# An antibody Fv against a family 1 glycosylhydrolase

Let's begin with the surface our antibody covers on a family 1 glycosylhydrolase from Lactobacillales. The light chain lies across helices rich in greasy side chains, while the heavy chain reaches into neighbouring loops that mix polar and aromatic groups.

Here is the target: KMIDMYVKYATTLFEEYRGLVKYWLTFNEINSTLLMLSAFGNNVTDDKVYQHAYQKLHYQFVASARAVKIAHALDPNYVVGNMICGIVDYPLTPDPKDILANRHMWEKNIFYCGDVQAKGKYPTYAKRLWNEHNVHLDITEQDRKDLLEGKVDIYTFSYYMSNIITTHEVKDNVGGNFAAGVKHPYLKYSEWGWATDPDGLPSVSY

And here is the starting binder: VH: EVQLQQSGPVLVKPGASVKISCKASGYSLFSNSMHWVRQSNGKSLEWIGRINFVNGGTSYKHNFKDKASLTVDKSSSTAYMELHSLTSEDSAVYYCARDYFVYWGQGTTLTVSS VL: QAVVTQESALTTSPGETVTLTCRSSTGAITEFMDANWVQEKPDHLFTGLIAGTLLRIPGVPARFSGSLIGDKAALTITGAQTEDEAIYFCALTAFGLAVFGGGTKLTVL

Folding the sequences together gives this model.
């Protein structure tokens, strides 16, 4: 139902701005829900929270795919993309545990939404993510068809800051709520306390 | 710790424009957006709009599209809201907020008086 | 277009459980919308309590919880305390937009 409302809204915009706007984004920072869970996950034990978040994302993915299909039907010159919030993670050490933890955070926070919207199907690691919190998505055959047919044309993201992921106890925190605020040993920090990462943009794109 | 420091109170005449600043420090958690909200005496909060710090993308409440202009200066970590064609009905306290209203600035009082 | 409706005022006592609600004029709060709960204390002190409908912000007392009840978002205070006397706003976010409710004045006596 909300998918239909989103699609009607998007269709109205595509028609109204025909000839005026070529580039469209379906959802701003679609991965923000997963970033919230990562930021607060130490205290989130109720699987219903994860069920809600992943189900919400599924509806957004289907809505995005249908919007892409309609945009292309209305004007084949329309370019429709996703928009990923690019909070980039690096492992603190070469310890295999840190490397694996970092990879899992990338899968959850960045790759999951990007893979679905860009490839038109759920990635193989999605099952693991769902099983971690007993998530069961209600995915129909029509949903699968829509996702595949409505892949976004471009992948976009907004790079914001870099974080460090570690399985080790750390003492040198910069403050804030993500990952205990661990300082990156090689990056410079802005007045905002952000790490500035000249390589971060390429790291977000596969 | 996230802090949002706004510019000081402003008194202007009707028809003027004003630019309010919001300097951010500390980490953002899960969003690249700064939101702007106002509170008038005797009224609830009104969302004005948001701006994404990285790509400059904006969204505005319909009735503020011609009233407000949002910008960002990444080098100084400062977001700005310019308000145009002010009337006495625009007198309010204006706030910046980030991470879906988790962190708020201290507010900027705007008085529009002849 | 959307109007967000909250109770204008509620009264409770220390130790009691109180639930504030948030309803959208566009219909049920859905998986596309997030409800964000904000507390306003005297001297315009605004603090976020709940983000993403269900997620308590770090540092917020455990007595605060967010939920969906029927077609509405809800903020529940389990074991209210006198310092919880404040105005509570619900902000619904969707499609890059936000709408605030009128706020609920909670009195704790």

Every structure and outcome I describe is a computer prediction, and none is measured. H: and L: mark the binder's heavy and light chains, unprefixed residues belong to the target, and numbering is sequential along each chain.

## H:Y27H and H:R50Q

In CDR-H1, H:Y27 rests against M161 and G193, while H:R50 in CDR-H2 grazes N28. After these edits, the binder shows predicted affinity on a par with the running best, our starting design. Histidine keeps M161 and finds F178 and W194, while glutamine has no lasting contact. One ring can apparently stand in for another.

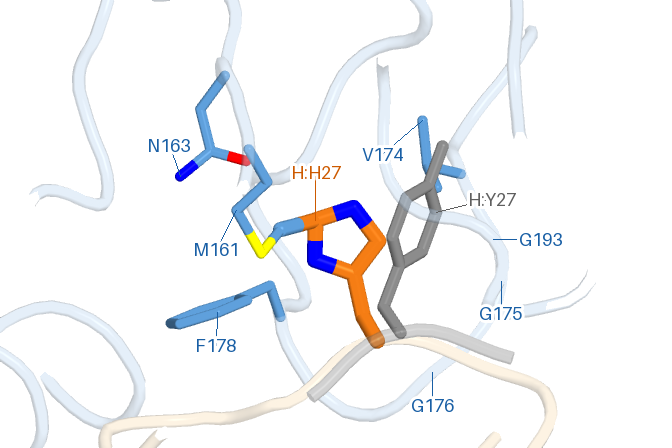
H:Y27H near target M161, F178 and G193, with old side chains gray, new ones orange and target residues blue. Dashes in these pictures mark polar contacts in a single prediction; the text goes by what most predictions agree on, which may be fewer bonds.

## H:G26V and H:N55G

H:G26 brushes W192 and W194, and H:N55 in CDR-H2 brushes M83. Assessed computationally, this binder performs like the running best. The pose shifts, and valine's backbone hydrogen-bonds to S162, but glycine loses touch and H:N32 gives up a bond to E29. Gain and loss may cancel.

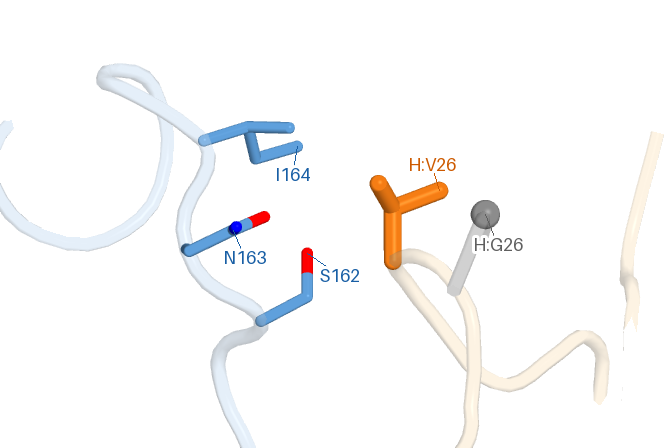
H:G26V near target S162, N163 and I164, with the old binder laid onto the new pose.

## H:N52I and L:L55Y

H:N52 hydrogen-bonds to E29, and L:L55 in CDR-L2 nestles against M36, L37, F40 and V44. Judged against the running best, the pair confers diminished predicted binding. Isoleucine cannot replace that hydrogen bond and merely skims L25, while tyrosine retains only M36 and F40. H:N32 also loses its bond to the S158 backbone. Either edit could be responsible.

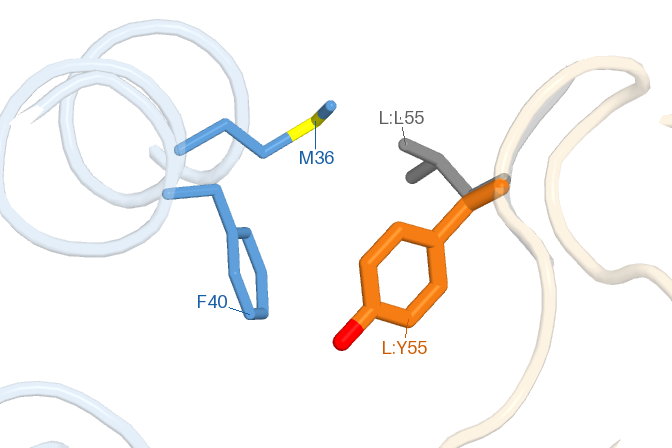
L:L55Y near target M36 and F40, with the old binder laid onto the new pose.

## L:D34L and L:G52T

L:D34 in CDR-L1 forms a salt bridge with K56, and L:G52 sits lightly against M36. Computationally, this binder fares far worse than the running best. No reliable pose emerges, so we have no new contacts to read. Leucine cannot pair with lysine's charge, which makes the salt bridge my suspect, though threonine may contribute.

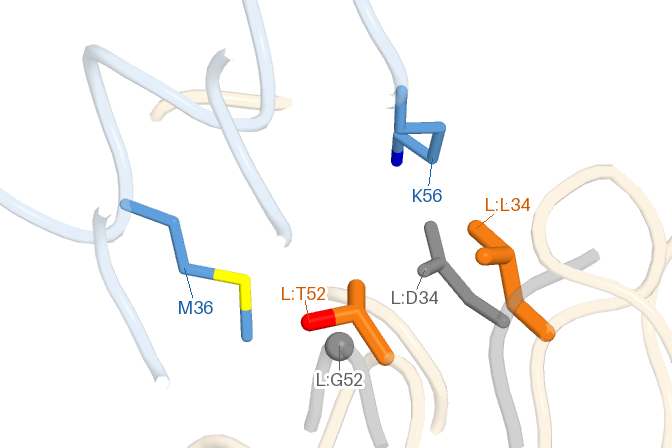
L:D34L and L:G52T with target M36 and K56.

## H:N55W and L:G52V

H:N55 and L:G52 only graze M83 and M36, respectively. In the model, enlarging both renders the binder about as sticky as the running best. Tryptophan lies against L25 and M83 and hydrogen-bonds to N28, and valine meets M36. Elsewhere, H:L29 leaves F40 and H:N32 loses the S158 backbone, perhaps offsetting the gains. Since valine fits, threonine's size alone probably doesn't explain the previous design.

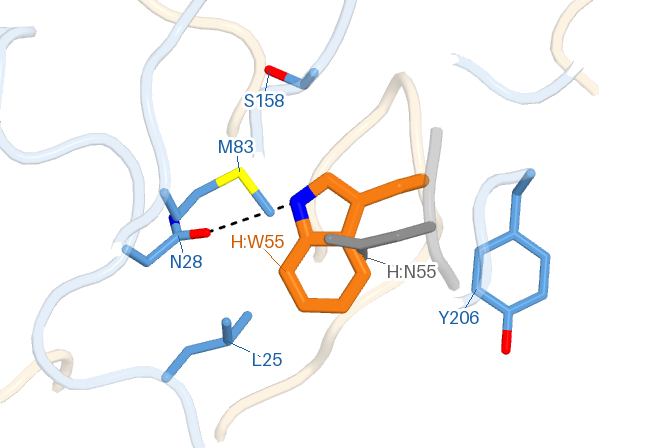
H:N55W among target L25, N28, M83 and S158.

## H:S28P, H:F30L, L:F32L and L:R56K

H:S28 hydrogen-bonds to Y160, and H:F30 covers L35, M36 and F40. L:F32 sits among M2, I3, Y6, Y59, Q60 and A63, and L:R56 skims F40. On evaluation, this binder is predicted to bind as strongly as the running best.

Proline trades Y160 for W194, lysine makes no stable contact, and some bonds to E29 disappear. H:L30 keeps its patch and adds A39, while L:L32 gives up Y6 and A63. Both sites seem to accept a smaller hydrophobe.

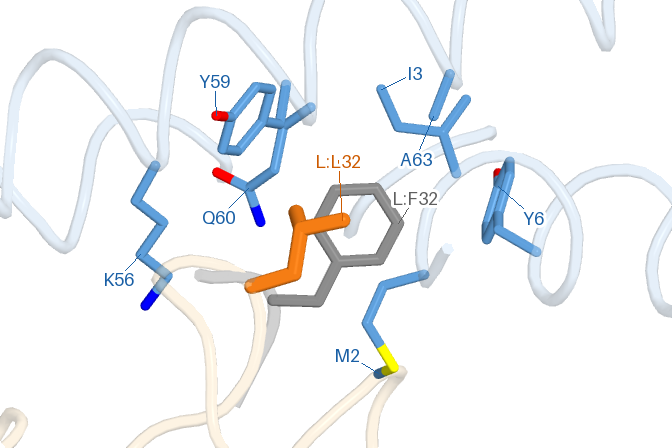
L:F32L among target M2, I3, Y6, Y59, Q60 and A63.

## H:L29S, H:S33D, H:Y100F and L:F32L

H:L29 leans on F40 and N177, H:S33 grazes N28 and E29, and H:Y100 in CDR-H3 grazes S32 and M36. L:F32 occupies the helical site we just saw. After these edits, the binder shows a predicted gain in affinity and becomes the running best, so all four carry forward.

The pose shifts. Aspartate hydrogen-bonds to N28, despite the like charge of E29 nearby. Serine just reaches I87, phenylalanine just reaches S32, and leucine holds M2, I3, Y59 and Q60. L:M33 gains M2, while H:N32 releases S158. The new bond may help, but we can't credit any single edit.

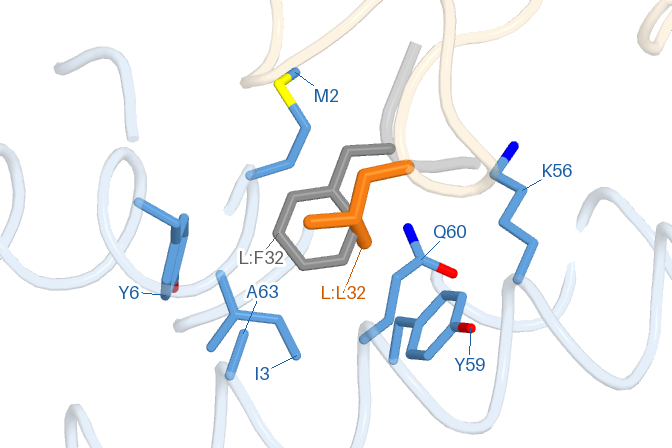
L:F32L with target M2, I3, Y6, Y59, Q60 and A63.

## H:R50G, H:T58D, L:T30V and L:L54I

H:R50 and H:T58 lightly touch N28 and S203. L:T30 rests on M2, and L:L54 on V49 and H52. Assessed in the model, this binder underperforms the running best. Isoleucine keeps both partners, but the other new residues have no lasting contact. The pose moves, H:Y27 leaves N163 and L:F95 leaves M5. Small losses may be adding up.

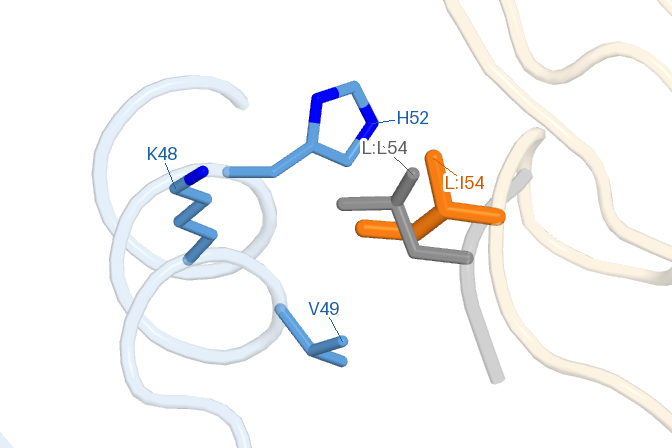
L:L54I beside target K48, V49 and H52.

## H:V102I and L:T30S

H:V102 in CDR-H3 has no stable target contact, and L:T30 rests on M2. Judged against the running best, the pair confers improved predicted binding, and we carry both forward.

Isoleucine, one carbon larger, reaches F40, while serine only brushes H52. In the shifted pose, H:F100 settles onto M36, and L:E31 trades Q55 and K56 for M2, hydrogen-bonding to its backbone. Fuller cover of the greasy helix is a plausible reason, though the edits aren't separated.

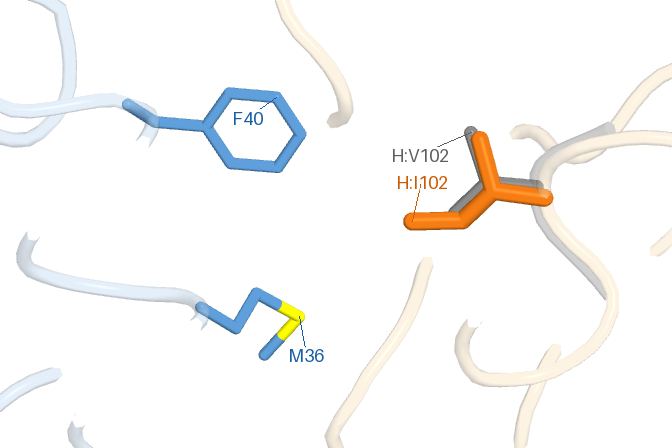
H:V102I beside target M36 and F40.

## H:F53L and L:S30K

H:F53 now lies against Y160, and L:S30 brushes H52. Computationally, this binder compares evenly with the running best. Leucine loses Y160, and lysine only skims H52 and Y59. That aromatic contact seems dispensable, perhaps because H:N32 and H:V54 also cover Y160.

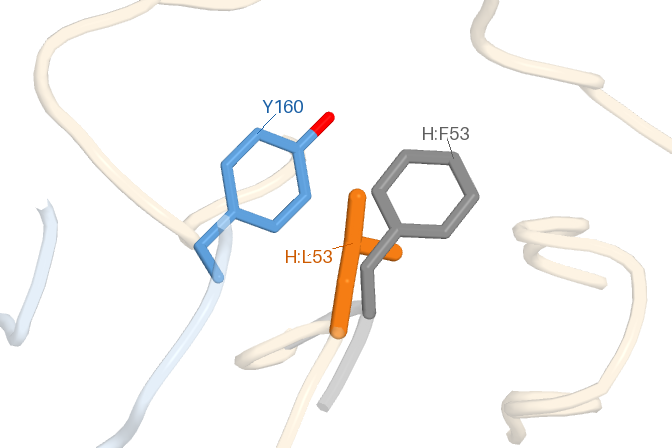
H:F53L beside target Y160.

## H:Y27E, H:S59P, H:F100W and L:P58R

H:Y27 covers M161, H:F100 covers S32 and M36, and L:P58 covers F40 and N43. H:S59 has no steady partner. These edits render the modelled binder less sticky than the running best.

Glutamate and proline make no lasting contact, and tryptophan only grazes S32. Arginine keeps F40 and hydrogen-bonds to the A39 backbone, but that apparently cannot repay the lost packing on both methionines.

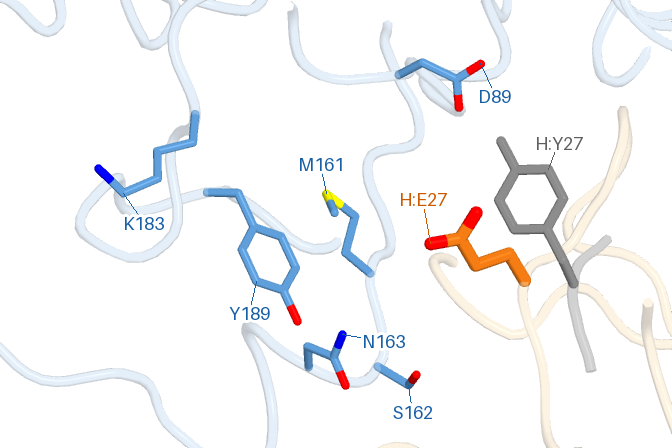
H:Y27E near target D89, M161, N163 and K183.

## H:Y27S, H:S28Y, H:N55G and H:R98G

H:Y27 again starts on M161. The others touch only lightly: H:S28 at I87 and M161, H:N55 at M83, and H:R98 at Y160. On evaluation, this binder is expected to bind more weakly than the running best.

Serine merely brushes N177, the new tyrosine goes to A39, and both glycines lose contact. Moving the ring along one position leaves M161 behind, a likely cost, although the glycines may also loosen their loops.

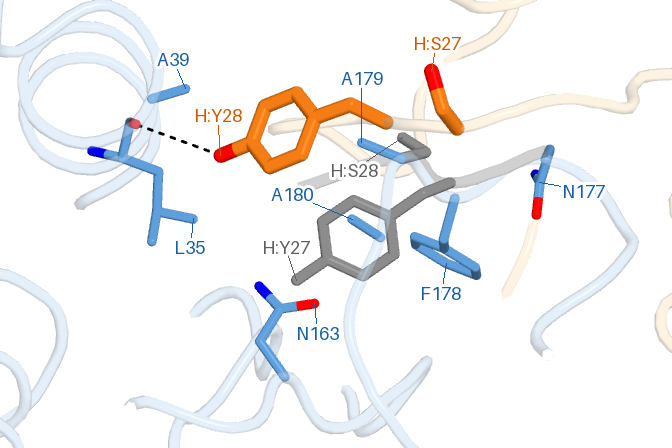
H:Y27S and H:S28Y near target L35, A39, N163 and N177.

## H:G26W and L:L54E

H:G26 has no stable contact now, while L:L54 lies on V49 and H52. After these edits, the binder shows a predicted loss in affinity relative to the running best.

Tryptophan only skims W192, G193 and W194. Glutamate keeps both partners and hydrogen-bonds to H52, but puts a charge beside greasy V49. The pose also shifts, costing contacts with Y160, M5 and I3, which may outweigh the new bond.

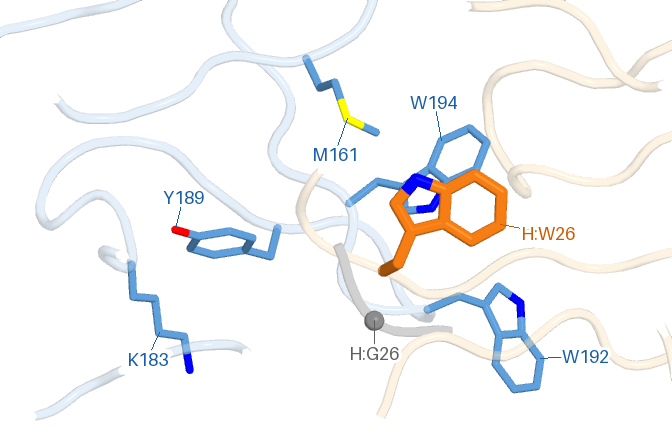
H:G26W near target M161, W192 and W194.

## H:S59D and L:L55Y

H:S59 has no steady partner, while L:L55 sits among M36, F40, V44 and V49. Assessed computationally, this binder underperforms the running best.

Aspartate finds no partner either. Tyrosine exchanges V49 for L37, and both H:I102 and L:I57 come off F40. The ring may be crowding its neighbours. Both designs with L:L55Y lose ground, although each has a companion edit.

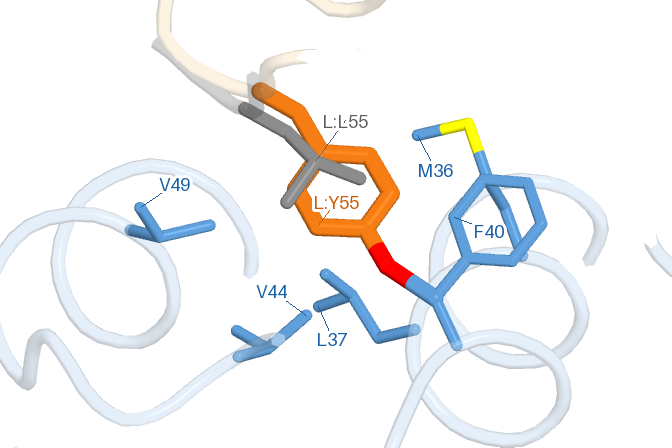
L:L55Y among target M36, L37, F40, V44 and V49.

## H:F30Y and L:A51W

H:F30 covers L35, M36, A39 and F40, and the framework residue L:A51 rests on M36. Judged against the running best, the pair confers diminished predicted binding.

Tyrosine loses L35. Tryptophan reaches T33 and M36, but H:F100 loses M36 and L:L55 loses V44. I suspect this well-covered patch has little room for more bulk or a hydroxyl.

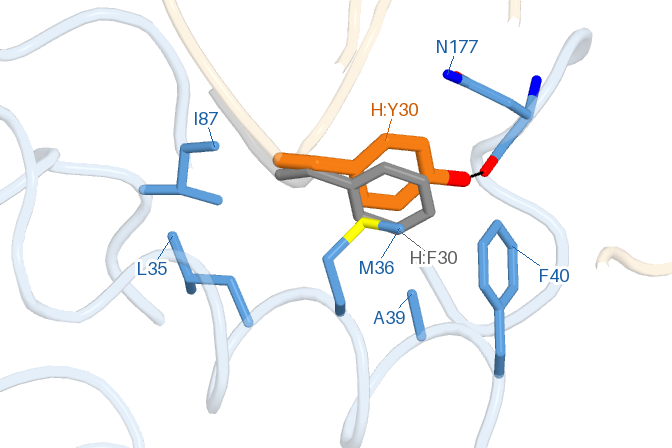
H:F30Y among target L35, M36, A39 and F40.

## The resulting binder

The overall best carries H:L29S, H:S33D, H:Y100F, H:V102I, L:T30S and L:F32L. It is predicted to bind far better than the start, with moderate confidence in the interface.

Its sequence is: VH: EVQLQQSGPVLVKPGASVKISCKASGYSSFSNDMHWVRQSNGKSLEWIGRINFVNGGTSYKHNFKDKASLTVDKSSSTAYMELHSLTSEDSAVYYCARDFFIYWGQGTTLTVSS VL: QAVVTQESALTTSPGETVTLTCRSSTGAISELMDANWVQEKPDHLFTGLIAGTLLRIPGVPARFSGSLIGDKAALTITGAQTEDEAIYFCALTAFGLAVFGGGTKLTVL

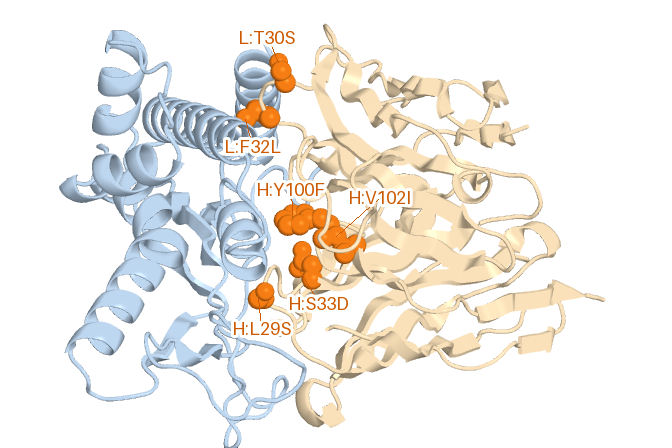
The whole final complex, with the target pale blue, the binder pale orange and side chains that differ from the start as orange spheres.

## What this target wants

The predictions favor close-fitting hydrophobes around M36 and F40: phenylalanine or leucine at H:30, phenylalanine at H:100, isoleucine at H:102 and leucine at L:55. They also favor leucine at L:54 against V49, leucine or phenylalanine at L:32 against M2 and Y59, and a ring at H:27 against M161.

For polar partners, they favor L:D34 opposite K56, L:E31 at the backbone around M2, and hydrogen bonds to N28 and E29 from H:S31, H:N32, H:D33 and H:N52.

They argue against removing the L:D34 salt bridge, stripping the ring from H:27, or crowding the M36 patch with tyrosine or tryptophan. Because the edits always come in groups, each of these preferences remains an inference.